Design review of a minibinder against a GAF domain-containing protein from Pseudomonadota

Target sequence: MTDTQLSEQDWLERLEALREENLELEQEADVLRQFMDSMVTLIEAIESPTGESEALGLLARVLESAIRAIGARDGSLLIPDEETGELVFVLVQGEATRPNLIGRRLPAGRGIAGWVAENRRGAAVNNVPADERFYAELDVELDYRTSSMLAAPLLGGNRLLGVVEVINKQNGQLFSTGNLTVLTLMCRFAGELLNRAISKAELTQSMKSVGQA

Starting binder, 94 residues: RFRRRLRGMNSKEKKEYAKEKIKLGFKLAKIVVEVFKEEGRKSLRDAFFILSRLFKEQKKTIKEAKEFLDEDEIEEFLEEFFEDLKELIEEEVF

Backbone model:
């Protein structure tokens, strides 16, 4: 006889599995809700007449929102230097001190961010030291350990406006595919909004100022 | 919110603002479809959740825009949007 009735132990295991699944679904819903609230707030801020027109200020809010919504420890935003093809760090945020990173450059096509810029697609990397794209030289120089990373392109119209990185998932967790999707959407929305509101010349000028510091 | 942005605008400027806001809302919705199209079936629930929220906001925008645009103009934006969505979905199927 194959008895399909569950023992008490089988029922306890099934209840635990359902409880874990329910918690996971609730966490996913919370991330999506926070994402949508952040994007509505960003849209309202960009359309405000009260001086939220500076490119770096808007980009700083995008980076802060990405770090918070996804639950990363740190993050950075890089902008392409159209003359050299290099990516320049223009914003650095989070819990860790990473001195002298602003103004640093990734050679064209180098690093996970360089790959993202060239391919115009997001990347999720939960074992960064093992990733062949990783540009480890900056971590060594800054005495910083990048263990996990999400990176996504800021795209507006037909242009790459930048790359957003969020680094090291909080509490020893790994980034999910859903986390990459949220970052990708945030960057696509922000890129479209920035492209409409901010001229290419103003963004390029801000990048040159940071690169010369 | 909509009306606060319209202060100081003439009639032509108000009409153009309403058009651009409708275009933005539909552009953001198309972006969601584009991103989730590449992710496959597992992401459909998340896509519908985000689109539902965007369409709720777009409904408010269209309601406010009716003050400055006639029904034919609004219908044109809707038709263009659904035609664009049809093309995006058909590329995925075939």
């Amino acid at each position: 006889m194959t008895d399909t009735q569950l023992s008490e132990q089988d029922w306890l295991e099934r209840l635990e599995a359902l409880r874990e699944e329910n918690l996971e679904l609730e966490q996913e819903a919370d991330v999506l809700r926070q994402f949508m609230d952040s994007m509505v707030t960003l849209i309202e801020a960009i359309e405000s007449p009260t001086g939220e027109s500076e490119a770096l200020g808007l980009l700083a809010r995008v980076l802060e929102s990405a770090i918070r919504a996804i639950g990363a420890r740190d993050g950075s935003l890089l902008i392409p230097d159209e003359e050299t093809g290099e990516l320049v760090f223009v914003l650095v945020q989070g819990e860790a001190t990473r001195p002298n990173l602003i103004g640093r450059r990734l050679p064209a096509g180098r690093g996970i961010a360089g790959w993202v810029a060239e391919n115009r697609r997001g990347a999720a990397v939960n074992n960064v030291p093992a990733d062949e794209r990783f540009y480890a030289e900056l971590d060594v120089e800054l005495d910083y350990r990048t263990s996990s990373m999400l990176a996504a392109p800021l795209l507006g119209g037909n242009r790459l406006l930048g790359v957003v990185e969020v680094i090291n998932k909080q509490n020893g967790q790994l980034f999910s595919t859903g986390n990459l999707t949220v970052l990708t959407l945030m960057c696509r929305f922000a890129g479209e909004l920035l492209n409409r509101a901010i001229s290419k010349a103003e963004l390029t000028q801000s990048m040159k100022s940071v690169g010369q510091a | 919110r909509f009306r606060r942005r319209l202060r100081g605008m003439n009639s032509k400027e108000k009409k153009e603002y309403a058009k651009e806001k409708i275009k933005l809302g539909f552009k953001l919705a198309k972006i969601v479809v584009e991103v989730f199209k590449e992710e496959g079936r597992k992401s459909l629930r998340d896509a519908f959740f985000i689109l539902s929220r965007l369409f709720k906001e777009q409904k408010k925008t269209i309601k406010e825009a009716k003050e400055f645009l006639d029904e034919d103009e609004i219908e044109e934006f809707l038709e263009e949007f659904f035609e664009d969505l049809k093309e995006l979905i058909e590329e995925e199927v075939f």

The site was a largely hydrophobic helical surface with charged edges. On the binder's second helix, Leu24, Leu28, Ile31, Val32, Val35 and Phe36 covered the target from Thr181 to Arg196, notably Phe189. On its third, Phe49, Ile50 and Leu54 covered the target's Leu32, Phe35 and Met36. Binder residues Glu20, Lys21, Glu34 and Arg53 formed salt bridges with the target's Arg196, Glu47, Arg188 and Asp37, respectively.

All structures and binding effects described here were computed, and none was measured. Each mutant was built on the baseline, the best design up to that point.

1. The predicted effect of R1H, I31N and D46Y on binding was strongly negative. The mutant could not be placed reliably on the target. Binder Ile31 had rested against the target's Arg188, Phe189 and Glu192, and a polar asparagine plausibly suited that aromatic ring poorly. The bulk of Tyr46 may also have mattered, while Arg1 had made no lasting contact.

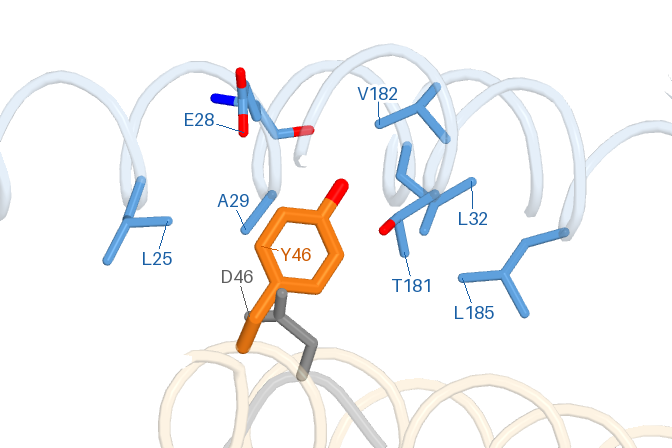
D46Y near target Glu28, Leu32 and Thr181, with the old side chain gray, the new one orange and target residues blue. These views use one predicted model apiece and draw its polar contacts as dashes; the text counts only contacts that most of the models share.

2. Once L28N, V32L and I50V were in the sequence, predicted affinity was far lower. No dependable binding arrangement emerged. Binder Leu28 and Val32 had both pressed on the target's Phe189, and Ile50 on its Leu32, Phe35 and Met36. Adding a polar group while reshaping two hydrophobic side chains probably spoiled this fit.

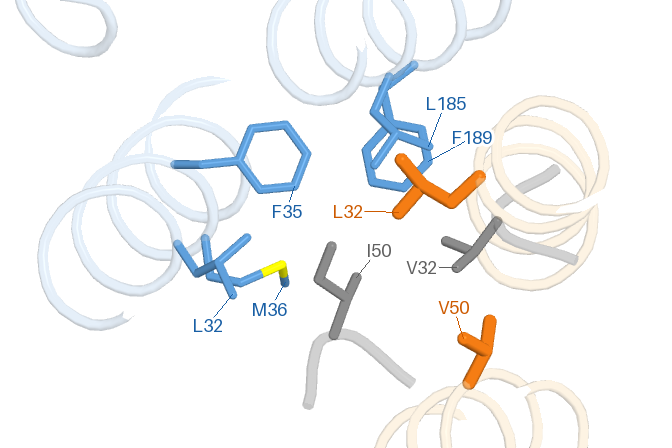
I50V and V32L, with the mutant overlaid on the earlier pose, beside target Phe35, Met36 and Phe189.

3. R5N, E39D and R53I had essentially no predicted effect on binding. Binder Asn5 left the target's Glu47 and only grazed its Glu44, and the shorter Asp39 lost the hydrogen bond to target Thr181. Ile53 traded target Met36 and the Asp37 salt bridge for packing against Ala29 and Arg33. These polar links therefore seemed dispensable or replaceable.

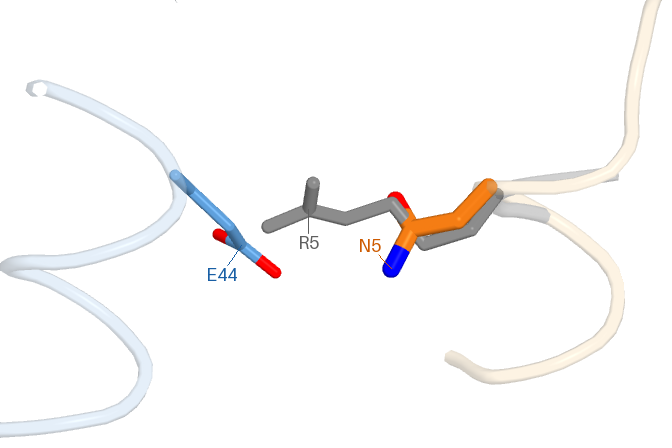
R5N beside target Glu44, with the old binder overlaid on the new pose.

4. The binder was changed by L28M, V35Q and I50V, and what followed was a predicted impairment. Binder Met28 kept the target's Phe189 and added Leu193, while Gln35 stayed against target Thr184 and Leu185. Val50 lost target Phe35, the binder shifted, and its Lys21 salt bridge broke. An amide against leucine was one plausible cost.

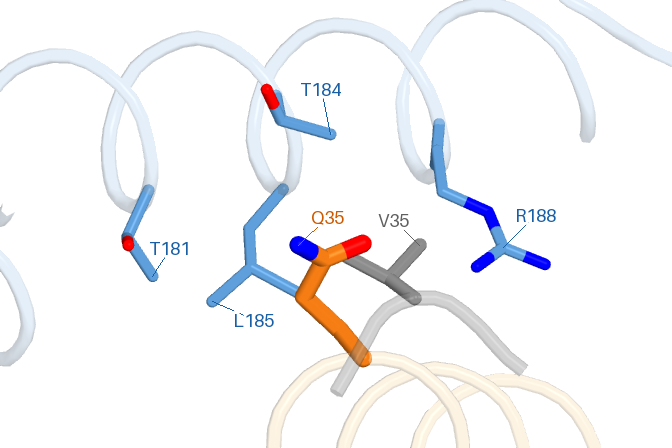
V35Q among target Thr181, Thr184, Leu185 and Arg188.

5. R5K, F36Y and D46I gave a better binder in the prediction, and this mutant became the baseline. Binder Asp46 had sat close to the like charge of target Glu28. Ile46 removed that repulsion and fitted against target Leu32, Gly178 and Thr181. Lys5 added a hydrogen bond to the backbone of target Glu44, whereas Tyr36 gave up the phenylalanine's contacts with target Thr181 and Leu185. Elsewhere, binder Tyr17, Ser43 and Arg45 gained contacts with target Glu47, Thr181 and Leu25, respectively. Ile46 offered the clearest chemical explanation, although it was not tested alone.

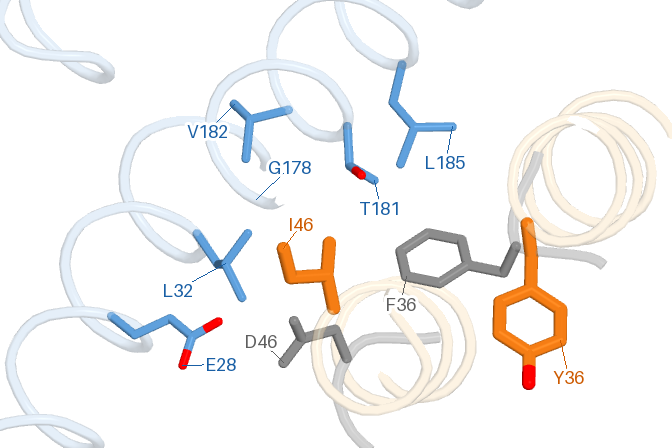
D46I and F36Y near target Glu28, Leu32, Gly178, Thr181 and Leu185.

6. Against the baseline, K21Y, F49Y and R53H lost heavily on predicted binding. Binder Tyr21 merely brushed the target's Val40. Tyr49 kept target Ala29 but let go of Leu32 and Arg33, while His53 retained Met36 and hydrogen-bonded to Asp37. Binder Ile46 also left target Leu32, and the salt bridge from binder Arg45 to target Glu28 disappeared. Poorer coverage of Leu32 may have driven the loss.

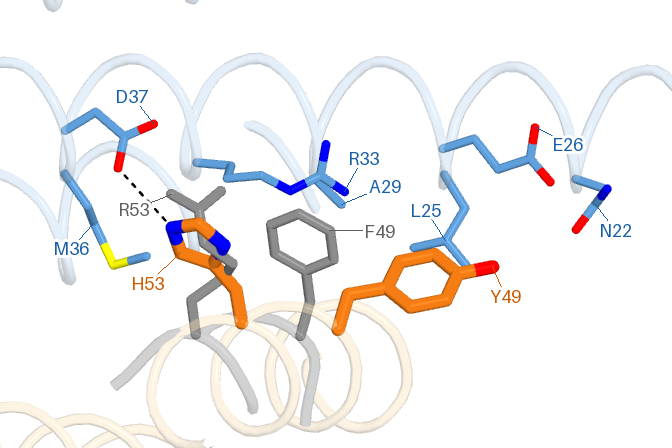
F49Y and R53H near target Ala29, Arg33, Met36 and Asp37.

7. The computed effect of Y17H, L28H and R45L on binding was sharply negative. The binder's position became uncertain. The mutations removed binder Tyr17, which had hydrogen-bonded to target Glu47, and Arg45, which had paired with target Glu28. They also replaced the leucine facing target Phe189 with a polar ring, probably a poor match for that surface.

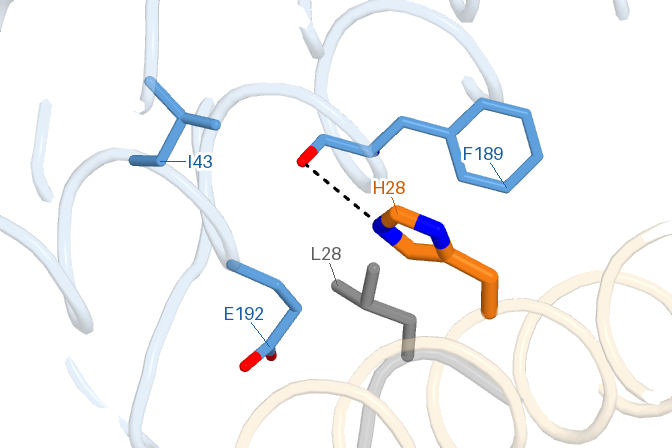
L28H near target Ile43, Phe189 and Glu192.

8. With K27A, L28M and R53N in the sequence, predicted affinity was about unchanged. Binder Ala27 still met the target's Glu192, and the flexible, nonpolar Met28 spread from target Phe189 to Met36, Glu192 and Leu193. Asn53 lost target Met36 and the Asp37 salt bridge but escaped a like charge at Arg33. Binder Tyr17 also lost its hydrogen bond. Gains and losses may have cancelled.

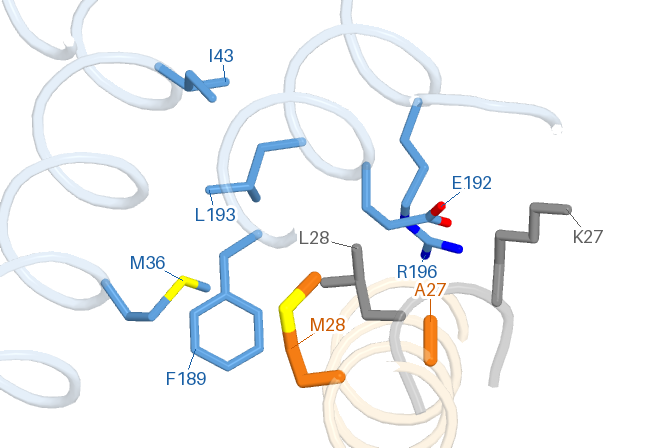
L28M and K27A near target Met36, Phe189, Glu192 and Leu193.

9. K21F, L24K and I50V were predicted to be highly unfavorable for this target. Binder Phe21 found no stable partner. Lys24 formed a salt bridge with target Glu47 but abandoned the leucine's packing on Leu193 and Arg196. Val50 kept target Phe35 and Phe189 while losing Leu32 and Met36. The new salt bridge apparently could not make up for the lost hydrophobic contact.

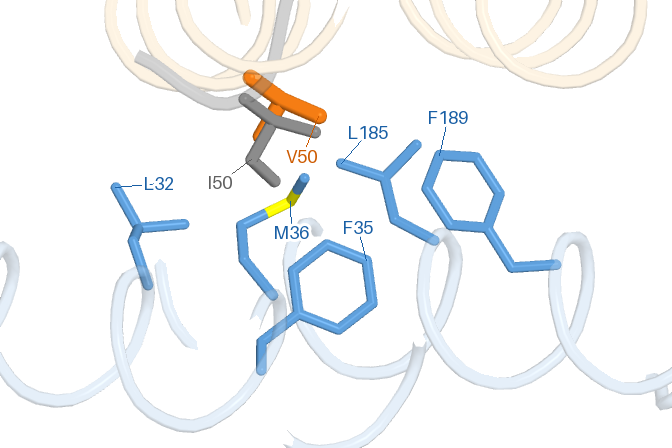
I50V among target Leu32, Phe35, Met36 and Phe189.

10. The binder received L24Y, V35I and E38D, and severe impairment followed in the model. No trustworthy complex was obtained. Binder Leu24 had lain against target Leu193 and Arg196, and Val35 against Thr184 and Leu185, so larger replacements may have crowded both spots. Glu38 had bonded to target Arg188 and the backbone of Arg121, perhaps beyond an aspartate's reach.

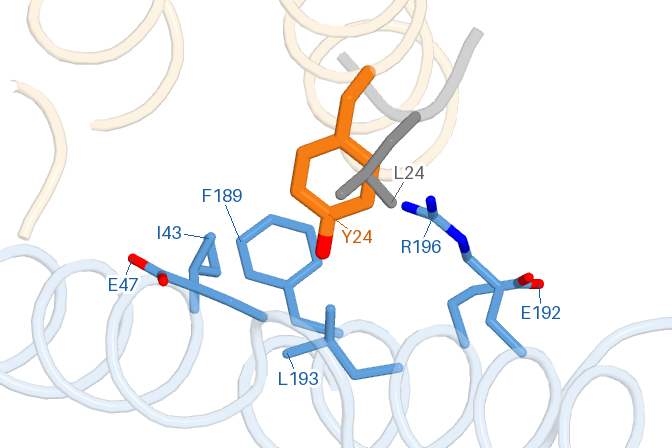
L24Y near target Ile43, Leu193 and Arg196.

11. K23H, I31V and E38D made a much worse binder by prediction. Binder His23 gained a hydrogen bond to target Arg196, but Leu24 lost its packing there. Val31 kept target Arg188 and Phe189 and no longer reached Glu192. Asp38 lost both the Arg188 salt bridge and the Arg121 backbone bond. Although chemically conservative, the two shortenings seemed to cost important reach.

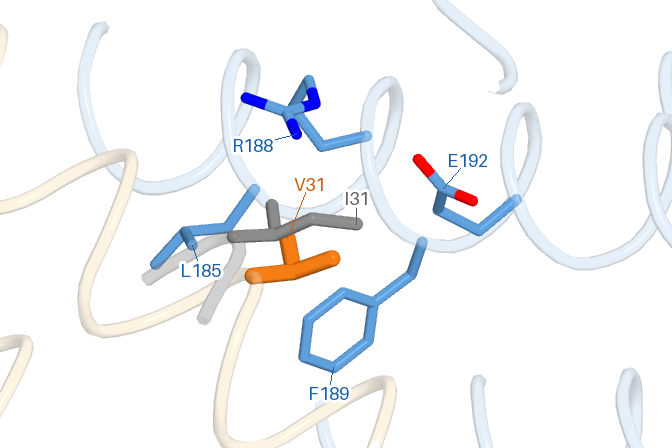
I31V near target Leu185, Arg188, Phe189 and Glu192.

12. Compared with the baseline, Y17T, L24G and E39L fell far behind in predicted binding. The model could not settle on a placement. Glycine removed the binder side chain covering target Leu193 and may have weakened the helix. The other mutations removed hydrogen-bond partners of target Glu47 and Thr181. Those bonds had each been lost before with little net change, which made L24G the likelier cause.

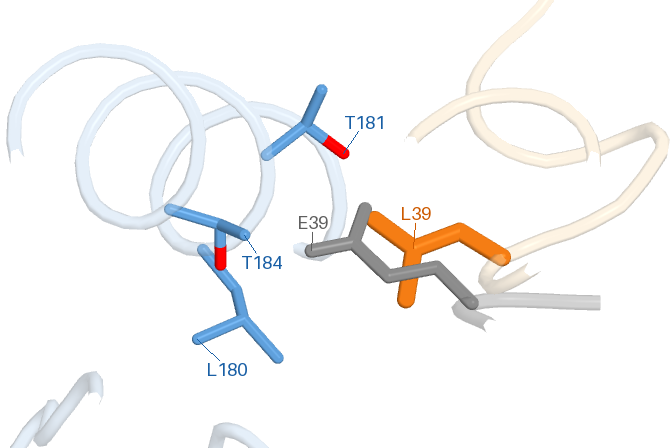
E39L beside target Leu180, Thr181 and Thr184.

13. The effect of L28Y, E34Y and I50V on modelled binding was strongly negative. Binder Tyr28 touched target Phe189 and Leu193, and Tyr34 replaced a salt bridge to target Arg188 with packing alone. Val50 left target Phe35 and Phe189 and scarcely reached Leu32 and Met36, while binder Lys5 and Tyr17 lost their contacts. The bulky rings may have kept the binder from seating closely.

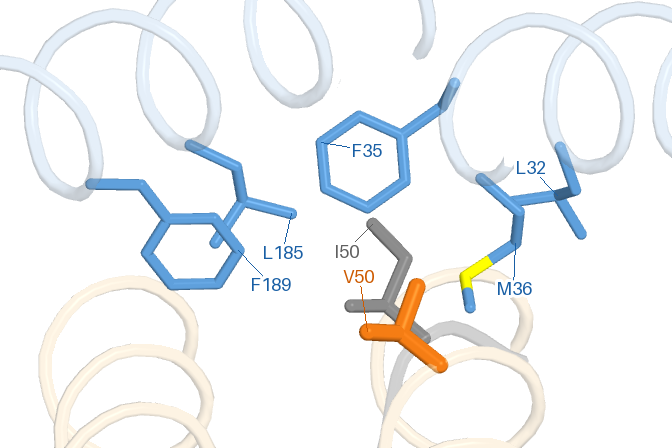
I50V near target Leu32, Phe35, Met36 and Phe189.

14. Once L24P, L28D and I31P were introduced, expected affinity dropped steeply. No credible docked structure remained. Two prolines probably disrupted the binder's second helix, since proline cannot donate a backbone hydrogen bond. Asp28 also put a charge where leucine had covered the target's Phe189.

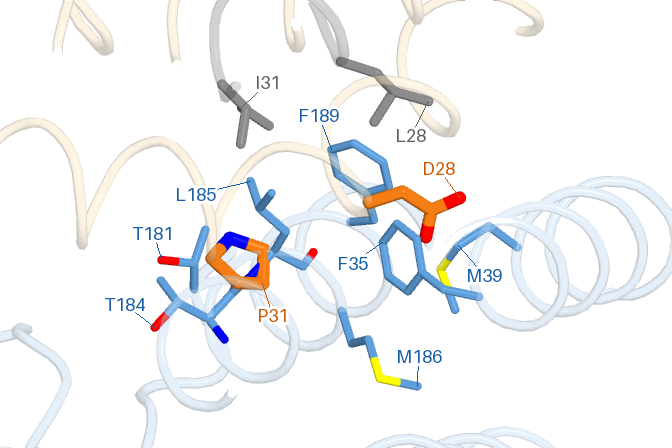
I31P and L28D, with the mutant overlaid on the earlier pose, near target Phe35, Leu185 and Phe189.

15. E20V, K21R and F49I were computed to be very unfavorable. Binder Val20 could not preserve the salt bridge to target Arg196, although Arg21 formed one with Glu44. Ile49 kept target Ala29 but moved from Leu32 and Arg33 to Glu26, and binder Glu57 came near the like charge of target Asp37. As with tyrosine at position 49, lost contact with target Leu32 may have contributed.

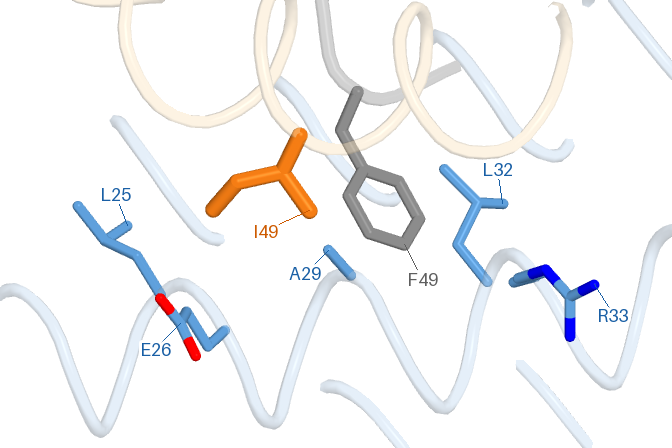
F49I near target Glu26, Ala29, Leu32 and Arg33.

16. The binder was changed by K27A, S43A and I50V, which brought a predicted enhancement and a new baseline. Binder Ala27 only skimmed target Glu192 and Arg196, and Ala43 gave up the serine's hydrogen bond to target Thr181. Val50 kept target Phe35 and Phe189 but released Leu32 and Met36, while binder Lys42 gained packing on target Thr177. The contacts did not readily explain the gain, though alanine's preference for helices may have helped. The result suggested that I50V alone had not caused the earlier losses.

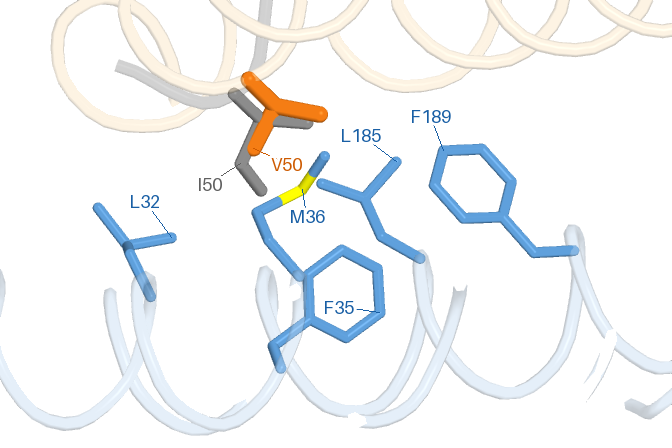
I50V beside target Leu32, Phe35, Met36, Leu185 and Phe189.

Mutant 16 was the best design overall, combining R5K, F36Y and D46I with K27A, S43A and I50V. Its interface was modelled with confidence, and its predicted binding was far better than that of the starting binder.

Final sequence: RFRRKLRGMNSKEKKEYAKEKIKLGFALAKIVVEVYKEEGRKALRIAFFVLSRLFKEQKKTIKEAKEFLDEDEIEEFLEEFFEDLKELIEEEVF

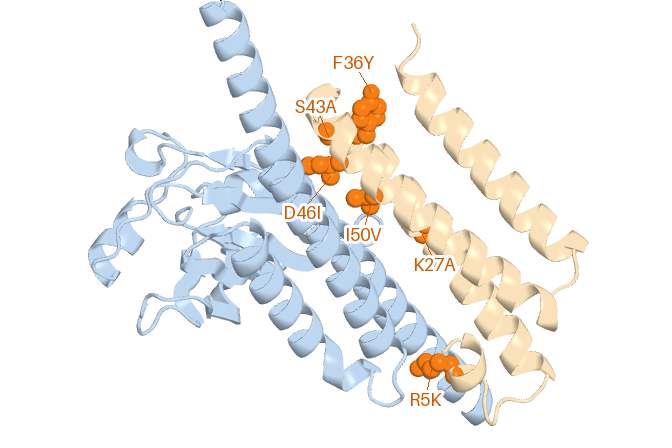
The final complex, with the target pale blue, the binder pale orange and side chains that differ from the start shown as orange spheres.

Because mutations always came in threes, preferences at single positions remained inferences. The predictions favored aliphatic side chains along the binder's second helix: Leu24 against target Ile43, Leu193 and Arg196, then Leu28, Ile31 and Val32 around target Phe189, and Val35 against target Thr184 and Leu185. Methionine appeared tolerable at position 28. On the third helix, they favored Ile46 and Phe49 over target Leu32, valine or isoleucine at position 50 against target Phe35 and Phe189, and Leu54 on target Met36.

Around this core, the favored designs kept binder Glu20 and Glu34 opposite target Arg196 and Arg188, full-length Glu38 reaching the backbone of target Arg121, and Arg45 opposite target Glu28. Binder positions 5 and 53 were more forgiving, and alanine was accommodated at 27 and 43. The predictions argued against an acid at binder position 46, polar or bulky aromatic replacements at 24, 28 and 31, and glycine or proline within the second helix.